A nanobody against a helix-turn-helix protein from Akkermansia glycaniphila

The starting design was a 115-residue nanobody modelled with all three CDR loops against its target, a helix-turn-helix protein from Akkermansia glycaniphila, or possibly one domain of it.

Target sequence: MEQKRIGLNIIGENLRRIRKSKKWTQTALIAHCQIMGWQLSRESLAKVETGLRRVNDAEVCLFAKVLRCPIDALMEGADEFLLAVARHGPDVS

Starting nanobody: EVQLVESGGGLVQAGESLRLSCAASGSISEVFRMGWYRQPPGKQREGVAAINSNGMIYYAESVKGRFAISKANAKNTVYLQMNSLRPEDTAVYYCKVRGLYAPYWGQGTQVTVSS

In silico complex, binder last:
């Protein structure tokens, strides 16, 4: 039986799409992040874009600033699947 | 211009299955997400399932375990296998395709599940 894979963030595909619409490589995006003082690795960015890494609220804001896009663009179409991604139940660290 | 054609809707009894298809054509830049949405009678449109370009899948909680989304990338086609249908699944089902610059919506196909 194939195990289904559920994404760990709601912004990753939109992030990838917006980056590609600007014709930026992942390396270019990382360079912009580093200029802002955000030391995001290329491996981490790749995981964000593929939904394999969680993203916190500060990181969403930073991505929007780096890409010079509204936060709404990163959230496009994601609000229908929030419960699939959000942690809920007993709180764990 | 992108044209989306949905098919596979109809009238079925509770417990039965349906398979929806949506084929996208025309000039589509890179496709990033394909998905299915539904509008039950008298209610707002709601998300059902989505599949990203890398194959990552999302389901609404109400359909998890019963519905399965899949795609055929070579044909820009997305499918929704709907099993164990319930009367509350009755809705107009729409496909949505998100390209590089714009989202596109289908015309909708009616699914009616009688008890």
């Amino acid at each position: 039986m194939e195990q289904k894979r559920i994404g760990l963030n709601i912004i990753g595909e939109n992030l990838r799409r917006i980056r590609k619409s600007k014709k930026w490589t992942q390396t270019a995006l990382i360079a912009h992040c580093q200029i802002m003082g955000w030391q995001l690795s290329r491996e981490s960015l790749a995981k964000v874009e593929t939904g394999l890494r969680r993203v916190n609220d500060a990181e969403v804001c930073l991505f929007a600033k780096v890409l010079r896009c509204p936060i709404d663009a990163l959230m496009e179409g994601a609000d229908e699947f929030l419960l699939a991604v959000a942690r809920h139940g007993p709180d764990v660290s | 211009e992108v044209q989306l054609v949905e098919s596979g809707g109809g009238l079925v009894q509770a417990g039965e299955s349906l398979r929806l298809s949506c084929a996208a054509s025309g000039s589509i830049s890179e496709v990033f997400r394909m998905g299915w949405y539904r509008q039950p009678p008298g209610k707002q449109r709601e998300g059902v399932a989505a599949i990203n370009s890398n194959g990552m899948i999302y389901y609404a909680e109400s359909v998890k375990g019963r519905f399965a989304i899949s795609k055929a990338n070579a044909k820009n086609t997305v499918y929704l296998q709907m099993n164990s249908l319930r009367p509350e699944d009755t809705a107009v089902y729409y496909c949505k395709v998100r390209g590089l610059y714009a989202p596109y919506w289908g015309q909708g196909t009616q699914v009616t599940v009688s008890s």

Numbering is sequential along each chain and follows no antibody scheme; residues belong to the nanobody unless marked as the target's. In CDR1, Glu30 formed salt bridges with target Arg16 and Lys20, and Phe32 lay along the same helix. In CDR2, Met56 met the target's N-terminal loop, while Tyr58 sat against target Gly7, Phe81 and Val85. In CDR3, Arg98 paired with target Glu76, and Leu100 and Tyr101 reached target Ser21.

All structures and outcomes here are computed predictions, which real binding may not follow. Each mutant was made from, and compared with, the best design so far, called the reference.

1. Swapping Phe32 to Tyr, Arg33 to Lys, Tyr59 to Arg and Tyr101 to Gly sharply decreased predicted affinity. Phe32 had covered the target helix from Glu13 to Lys20, and Tyr101 had rested on target Ser21. The mutant could not be placed reliably, so no single swap could be blamed.

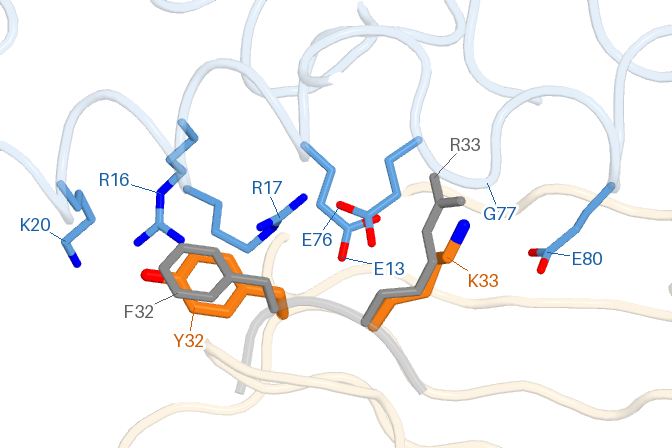
Phe32 to Tyr and Arg33 to Lys near target Glu13, Arg17 and Glu76, with old side chains gray, new ones orange and target residues blue. Here and below, any dashes link polar atoms that lie close in one sampled model; the text goes by what most predictions agree on, which may be fewer bonds.

2. With Arg33 to Lys, Ser53 to Asp, Ile57 to Val and Tyr59 to Phe, the mutant ranked about the same and was not kept. Asp53 replaced hydrogen bonds to target Glu13 and Arg16 with a salt bridge to the arginine, but its charge lay close to the glutamate. Attraction and repulsion may have cancelled. Val57 made a backbone hydrogen bond with target Arg5.

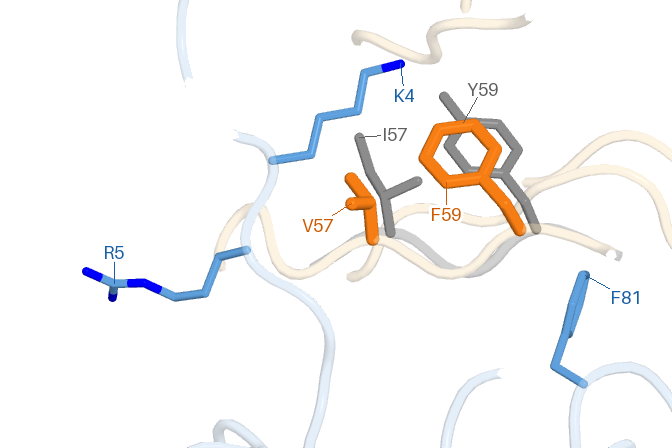
Ile57 to Val and Tyr59 to Phe, with target Lys4, Arg5 and Phe81.

3. The mutant carrying Tyr58 to Arg, Tyr59 to Arg, Arg98 to Gly and Tyr101 to Phe ranked far worse. Its position on the target was uncertain. Putting a charge where Tyr58 had met hydrophobic target Phe81 and Val85 was plausibly costly, as was removing the partner of target Glu76.

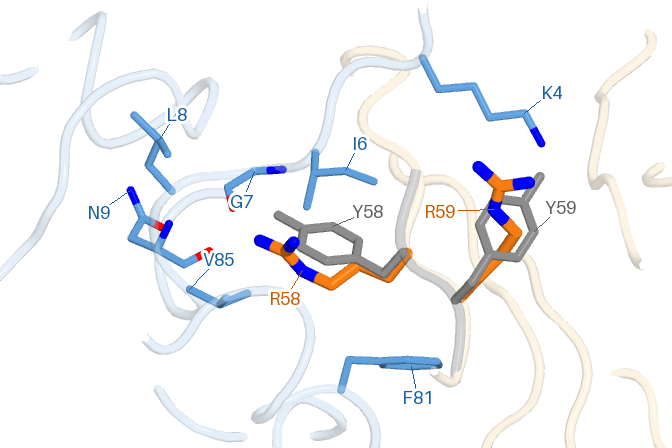
Tyr58 to Arg and Tyr59 to Arg, overlaid on the reference pose near target Gly7, Phe81 and Val85.

4. Glu30 to Arg and Arg98 to Ser together caused a large decrease in predicted affinity. Both original residues had formed salt bridges, and Arg30 would bring positive charge toward target Arg16 and Lys20. No dependable pose emerged to confirm this explanation.

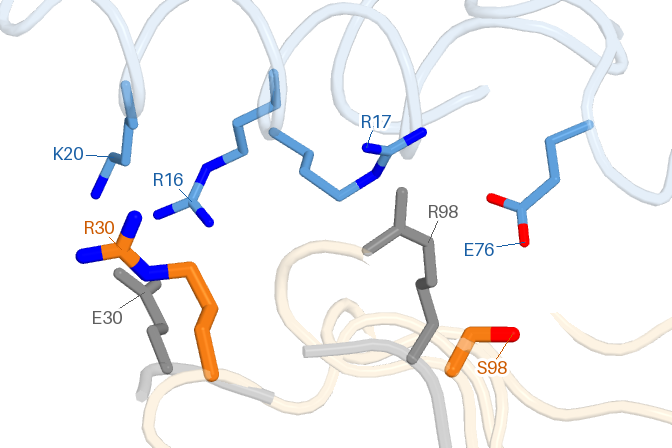
Glu30 to Arg and Arg98 to Ser, with target Arg16, Arg17, Lys20 and Glu76.

5. Combining Glu30 to Asp, Phe32 to Thr, Asn52 to Arg and Asn54 to Asp gave a much worse rank. The shorter CDR1 side chains may have reached the target helix poorly, and the CDR2 swaps altered residues that had met target Glu13 and Thr50. The complex was too uncertain to show new contacts.

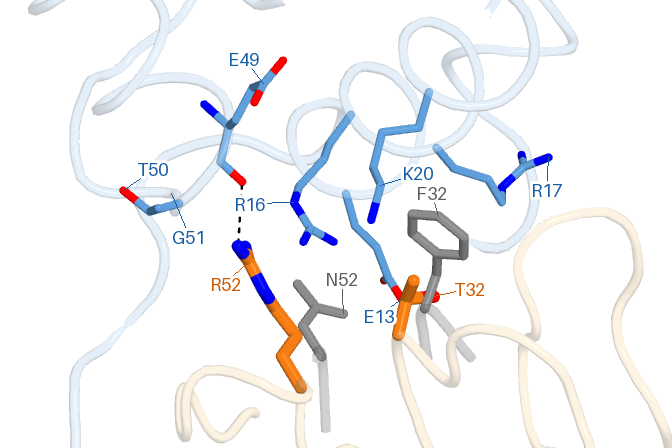
Phe32 to Thr and Asn52 to Arg beside target Glu13, Arg16, Lys20 and Thr50.

6. After Asn54 to Ser, Met56 to Val, Tyr59 to Val and Gly99 to Asp, predicted affinity increased, and this mutant became the reference. Ser54 rested against target Thr50, whose backbone now hydrogen-bonded to Asn52 instead of residue 54. Val56 kept target Arg5 and Ile6 and exchanged target Gly7 for Leu52, while framework Tyr37 gained a hydrogen bond to target Glu80 and packing with target Phe81. Val59 and Asp99 remained peripheral. Smaller CDR2 side chains may have allowed a closer fit, although no swap was isolated.

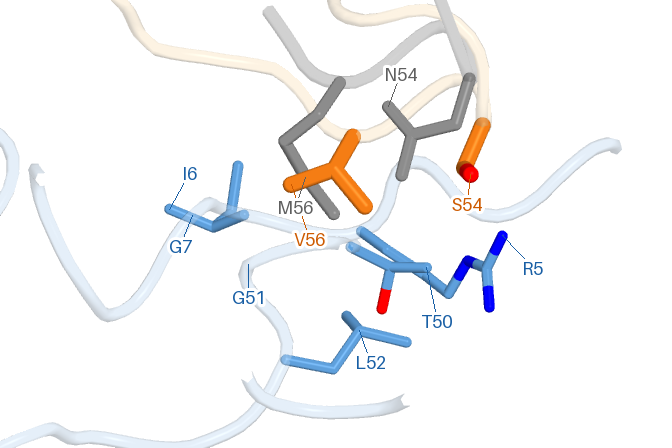
Met56 to Val and Asn54 to Ser, with target Arg5, Ile6, Thr50 and Leu52.

7. Glu30 to Val, Arg33 to Leu, Gly55 to Arg and Asp99 to Ser produced a mutant that ranked far worse. In the new reference, Arg33 formed a salt bridge with target Glu13, and Glu30 with target Lys20. Their hydrophobic replacements only grazed the target, which probably explains the decline, since positions 55 and 99 stayed marginal.

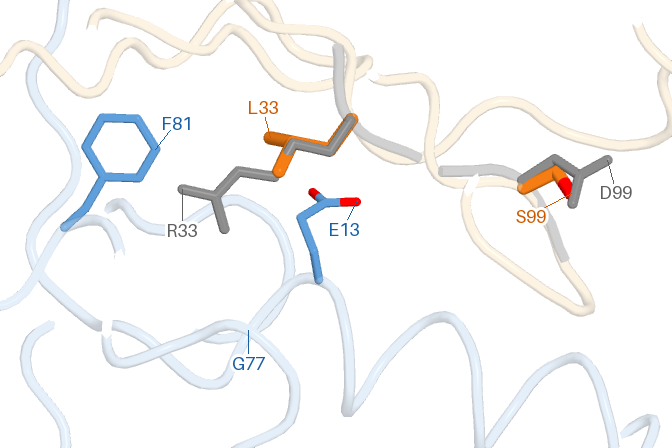
Arg33 to Leu and Asp99 to Ser, with target Glu13, Gly77 and Phe81.

8. The pair Tyr58 to Trp and Leu100 to Phe ranked better and was carried forward. Trp58 retained the hydrogen bond to the backbone of target Asn9 and the packing with target Gly7 and Phe81, and reached target Glu13 in place of Val85. Phe100 touched target Lys20 as well as Ser21. Either larger side chain could have helped by covering more surface.

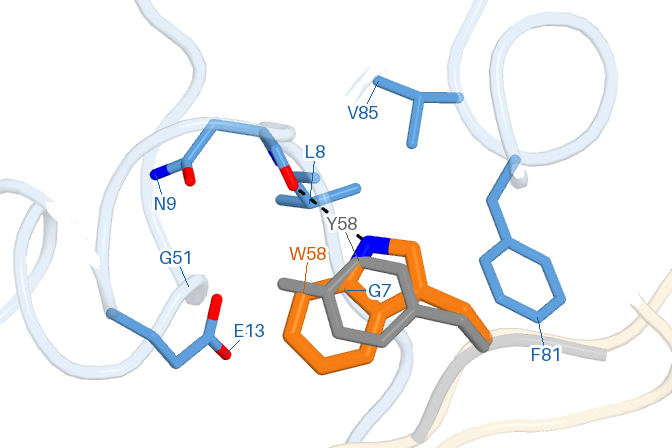
Tyr58 to Trp among target Gly7, Asn9, Glu13, Phe81 and Val85.

9. Changing Arg33 to Thr and Phe100 to Leu decreased predicted affinity steeply. Thr33 offered target Glu13 only a neutral hydrogen bond, Leu100 lost target Ser21, and Glu30 lost its salt bridges. Because leucine had served at position 100 in earlier references, the missing charge at 33 seemed the likelier cause.

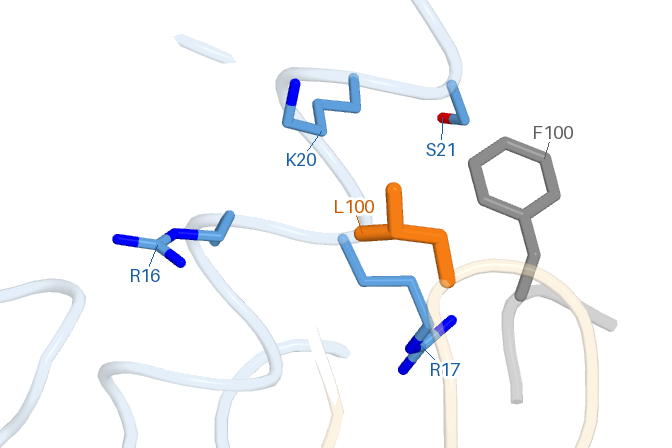
Phe100 to Leu near target Arg17, Lys20 and Ser21.

10. A mutant with Arg33 to Pro, Ser53 to Thr, Gly55 to Met and Trp58 to Tyr ranked much worse and had no trustworthy placement. Proline cannot form a salt bridge with target Glu13 and may also have distorted CDR1, but its effect could not be separated from the others.

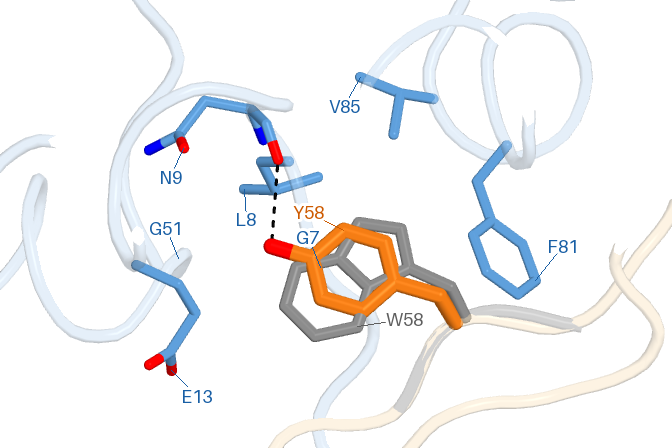
Trp58 to Tyr, with target Gly7, Asn9, Glu13 and Phe81.

11. Gly55 to Leu with Phe100 to Arg left predicted affinity essentially unchanged, and the reference stood. Leu55 merely brushed the target's N-terminus. Arg100 gave up packing against target Lys20 and Ser21 at no evident cost, suggesting that an aromatic ring was dispensable there.

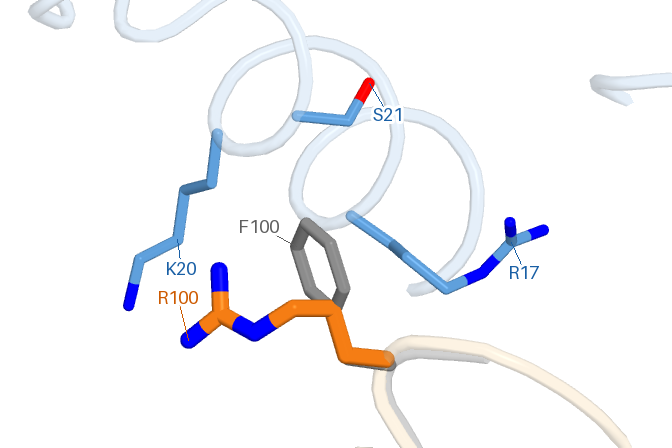
Phe100 to Arg beside target Arg17, Lys20 and Ser21.

12. Swapping Ser53 to Thr and Phe100 to Met increased predicted affinity, and both swaps entered the reference. Thr53 lost the hydrogen bond to target Arg16, and Met100 kept only target Ser21. Trp58 gained packing with target Gly51, but the contacts did not clearly explain the improvement.

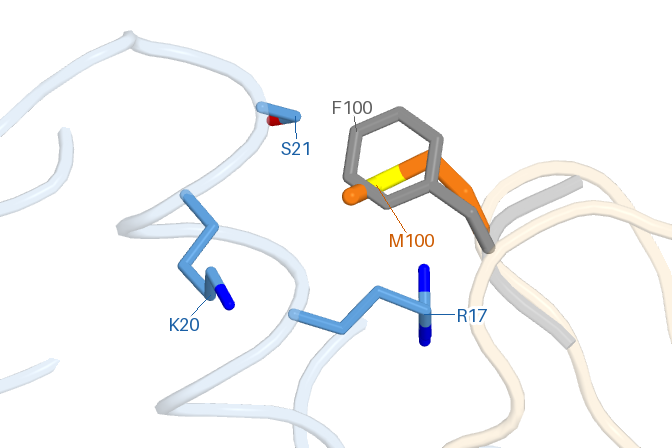
Phe100 to Met beside target Arg17, Lys20 and Ser21.

13. With Arg33 to Asn and Ala50 to Gly, the rank was far worse. The swaps removed the charge paired with target Glu13 and the methyl group resting on target Phe81. Either loss could have mattered, and the mutant's pose was unresolved.

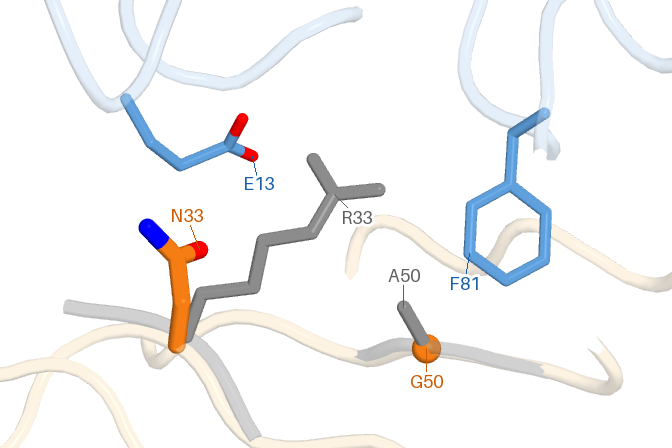
Arg33 to Asn and Ala50 to Gly, overlaid on the reference pose with target Glu13 and Phe81.

14. Returning Val56 to Met, Trp58 to Tyr, Val59 to Tyr and Met100 to Leu greatly decreased predicted affinity. Tyr58 lacked tryptophan's contacts with target Asn9, Glu13 and Gly51. Although Met56 touched more of the target than valine had, Arg33 lost its salt bridge and Asn52 its hydrogen bonds to target Glu13 and Thr50. These polar contacts appeared to depend on the surrounding packing.

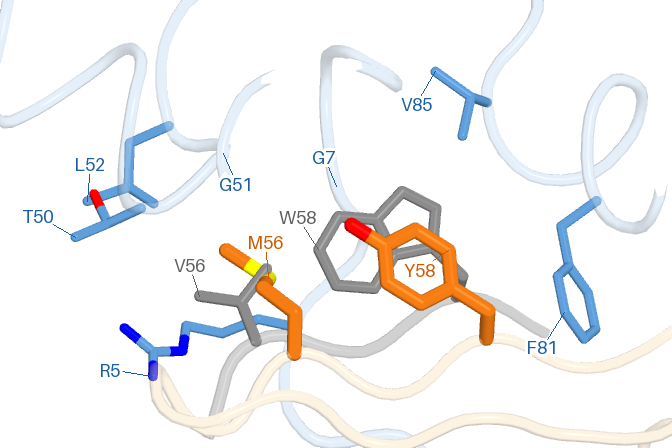
Trp58 to Tyr and Val56 to Met, with target Arg5, Gly7, Gly51 and Phe81.

15. The combination of Asn52 to Arg and Val56 to Met ranked far worse. The pose shifted: Arg52 formed a salt bridge with target Glu13 while Arg33 lost its own, and residue 56 moved from target Arg5 and Leu52 to target Gly7 and Phe81. Phe32 and Tyr37 each lost a packing partner. The added arginine may have competed with Arg33.

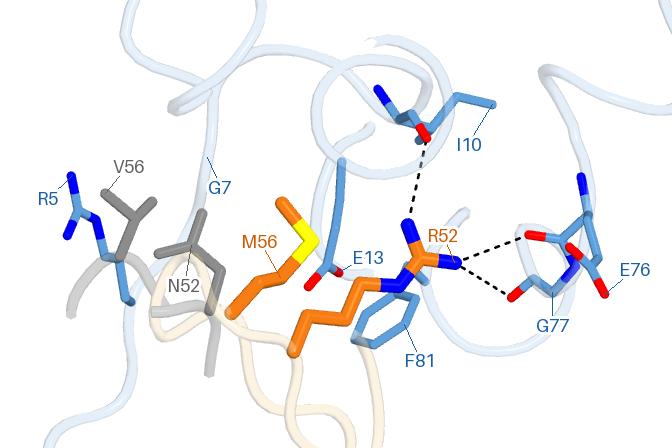
Asn52 to Arg and Val56 to Met near target Gly7, Ile10, Glu13, Gly77 and Phe81.

16. Following Phe32 to Val, Val56 to Lys, Ile57 to Thr and Pro103 to Asn, predicted affinity decreased sharply. No reliable complex was obtained. Valine would probably cover less of the target helix than phenylalanine, and Lys56 may have been repelled by target Arg5.

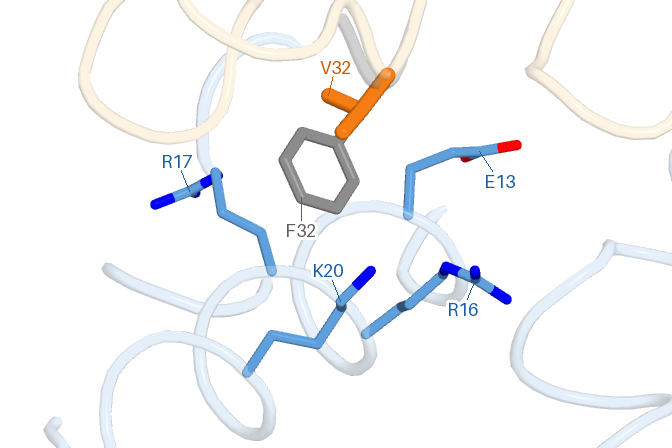
Phe32 to Val, overlaid on the reference pose with target Glu13, Arg16, Arg17 and Lys20.

17. The mutant bearing Ser54 to Asn, Val56 to Met, Met100 to Leu and Pro103 to Ile ranked much worse. Asn54 took back from Asn52 the hydrogen bond to target Thr50, and residue 56 left target Arg5 and Leu52. Target Glu13 lost its salt bridge with Arg33 and its packing with Trp58, again suggesting that larger residues at 54 and 56 unsettled this region.

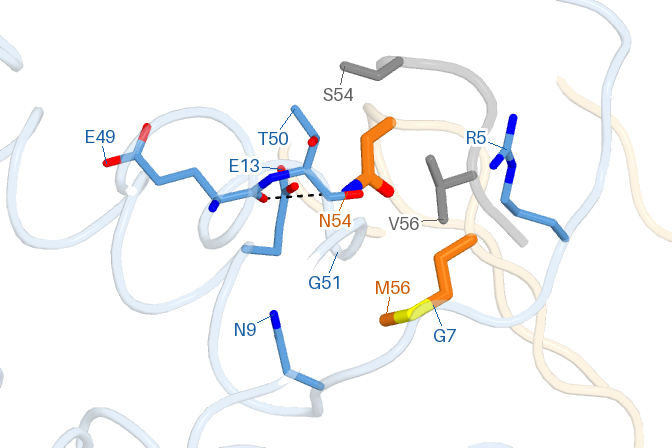
Val56 to Met and Ser54 to Asn, with target Arg5, Gly7, Glu13 and Thr50.

18. Glu30 to Asp, Phe32 to Val, Gly55 to Leu and Arg98 to Leu brought a large decrease in predicted affinity. Asp30 was apparently too short to reach target Lys20, and Val32 touched target Glu13 instead of the helix's basic side chains. Leu98 removed a like charge beside target Arg17 but forfeited the salt bridge to target Glu76. New CDR3 contacts with target Arg17 did not compensate.

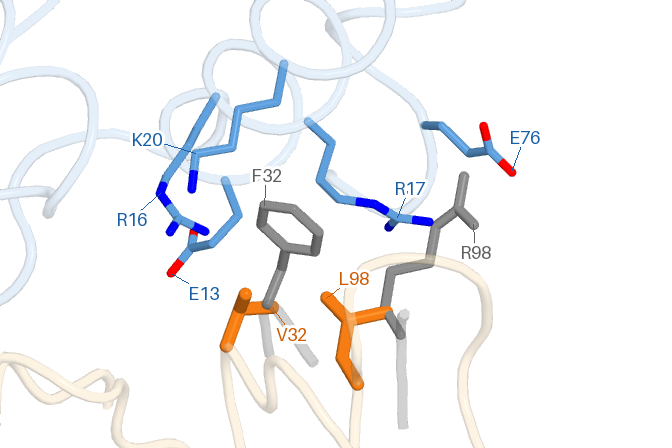
Phe32 to Val and Arg98 to Leu, with target Glu13, Arg17, Lys20 and Glu76.

19. With Phe32 to Asp, Trp58 to Tyr, Met100 to Leu and Ala102 to Gly, the mutant ranked far worse. Asp32 traded broad packing on the helix for a salt bridge with target Arg16, and Tyr58 met target Val85 instead of Glu13 and Gly51. The lost packing may have outweighed the complementary charge.

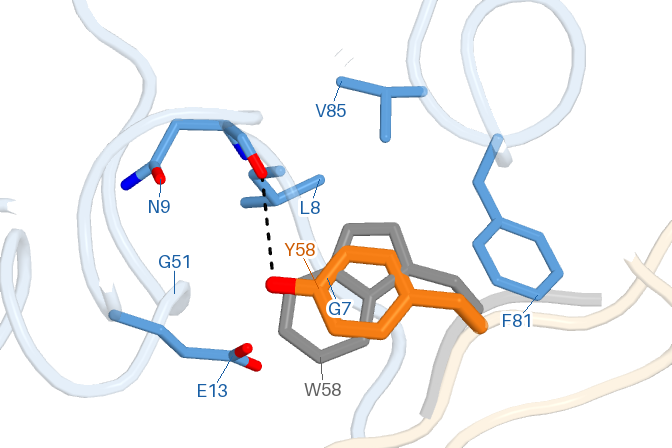
Trp58 to Tyr among target Glu13, Gly51, Phe81 and Val85.

The best design overall was mutant 12, which ranked far better than the start and had a confidently predicted interface. It carried Ser53 to Thr, Asn54 to Ser, Met56 to Val, Tyr58 to Trp, Tyr59 to Val, Gly99 to Asp and Leu100 to Met.

Final nanobody: EVQLVESGGGLVQAGESLRLSCAASGSISEVFRMGWYRQPPGKQREGVAAINTSGVIWVAESVKGRFAISKANAKNTVYLQMNSLRPEDTAVYYCKVRDMYAPYWGQGTQVTVSS

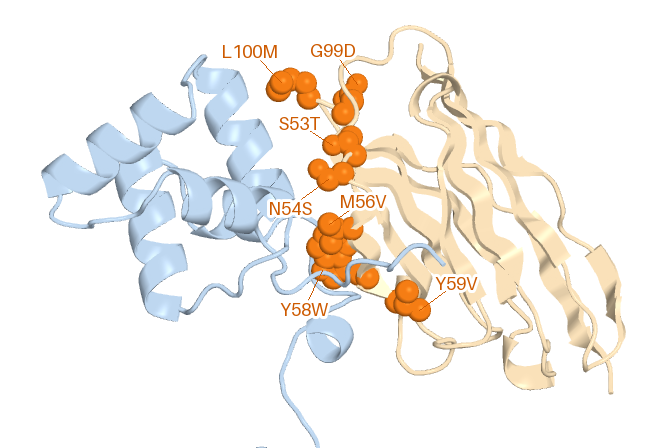
The final complex, with the target pale blue, the nanobody pale orange and side chains that differ from the start as orange spheres.

The predictions favored a binder that surrounds target Glu13 with a positive Arg33, a neutral, hydrogen-bonding Asn52 and a large aromatic Trp58 that also reaches target Gly7 and Phe81. Compact Ser54 and Val56 suited the surface at target Arg5, Thr50 and Leu52, while Ile57 paired its backbone with the target's N-terminal loop, and Tyr37 and Ala50 covered target Phe81. The basic face of the target helix was best met by aromatic Phe32 and a long acidic Glu30, with Arg98 bridging to target Glu76 nearby. Position 100 was more permissive, though the best design had methionine there.

Because swaps always came in groups, these individual preferences remain inferences. On that basis, the predictions argued against removing the charges at 30, 33 or 98, shrinking the rings at 32 or 58, placing arginine at 52, or restoring a long side chain at 56.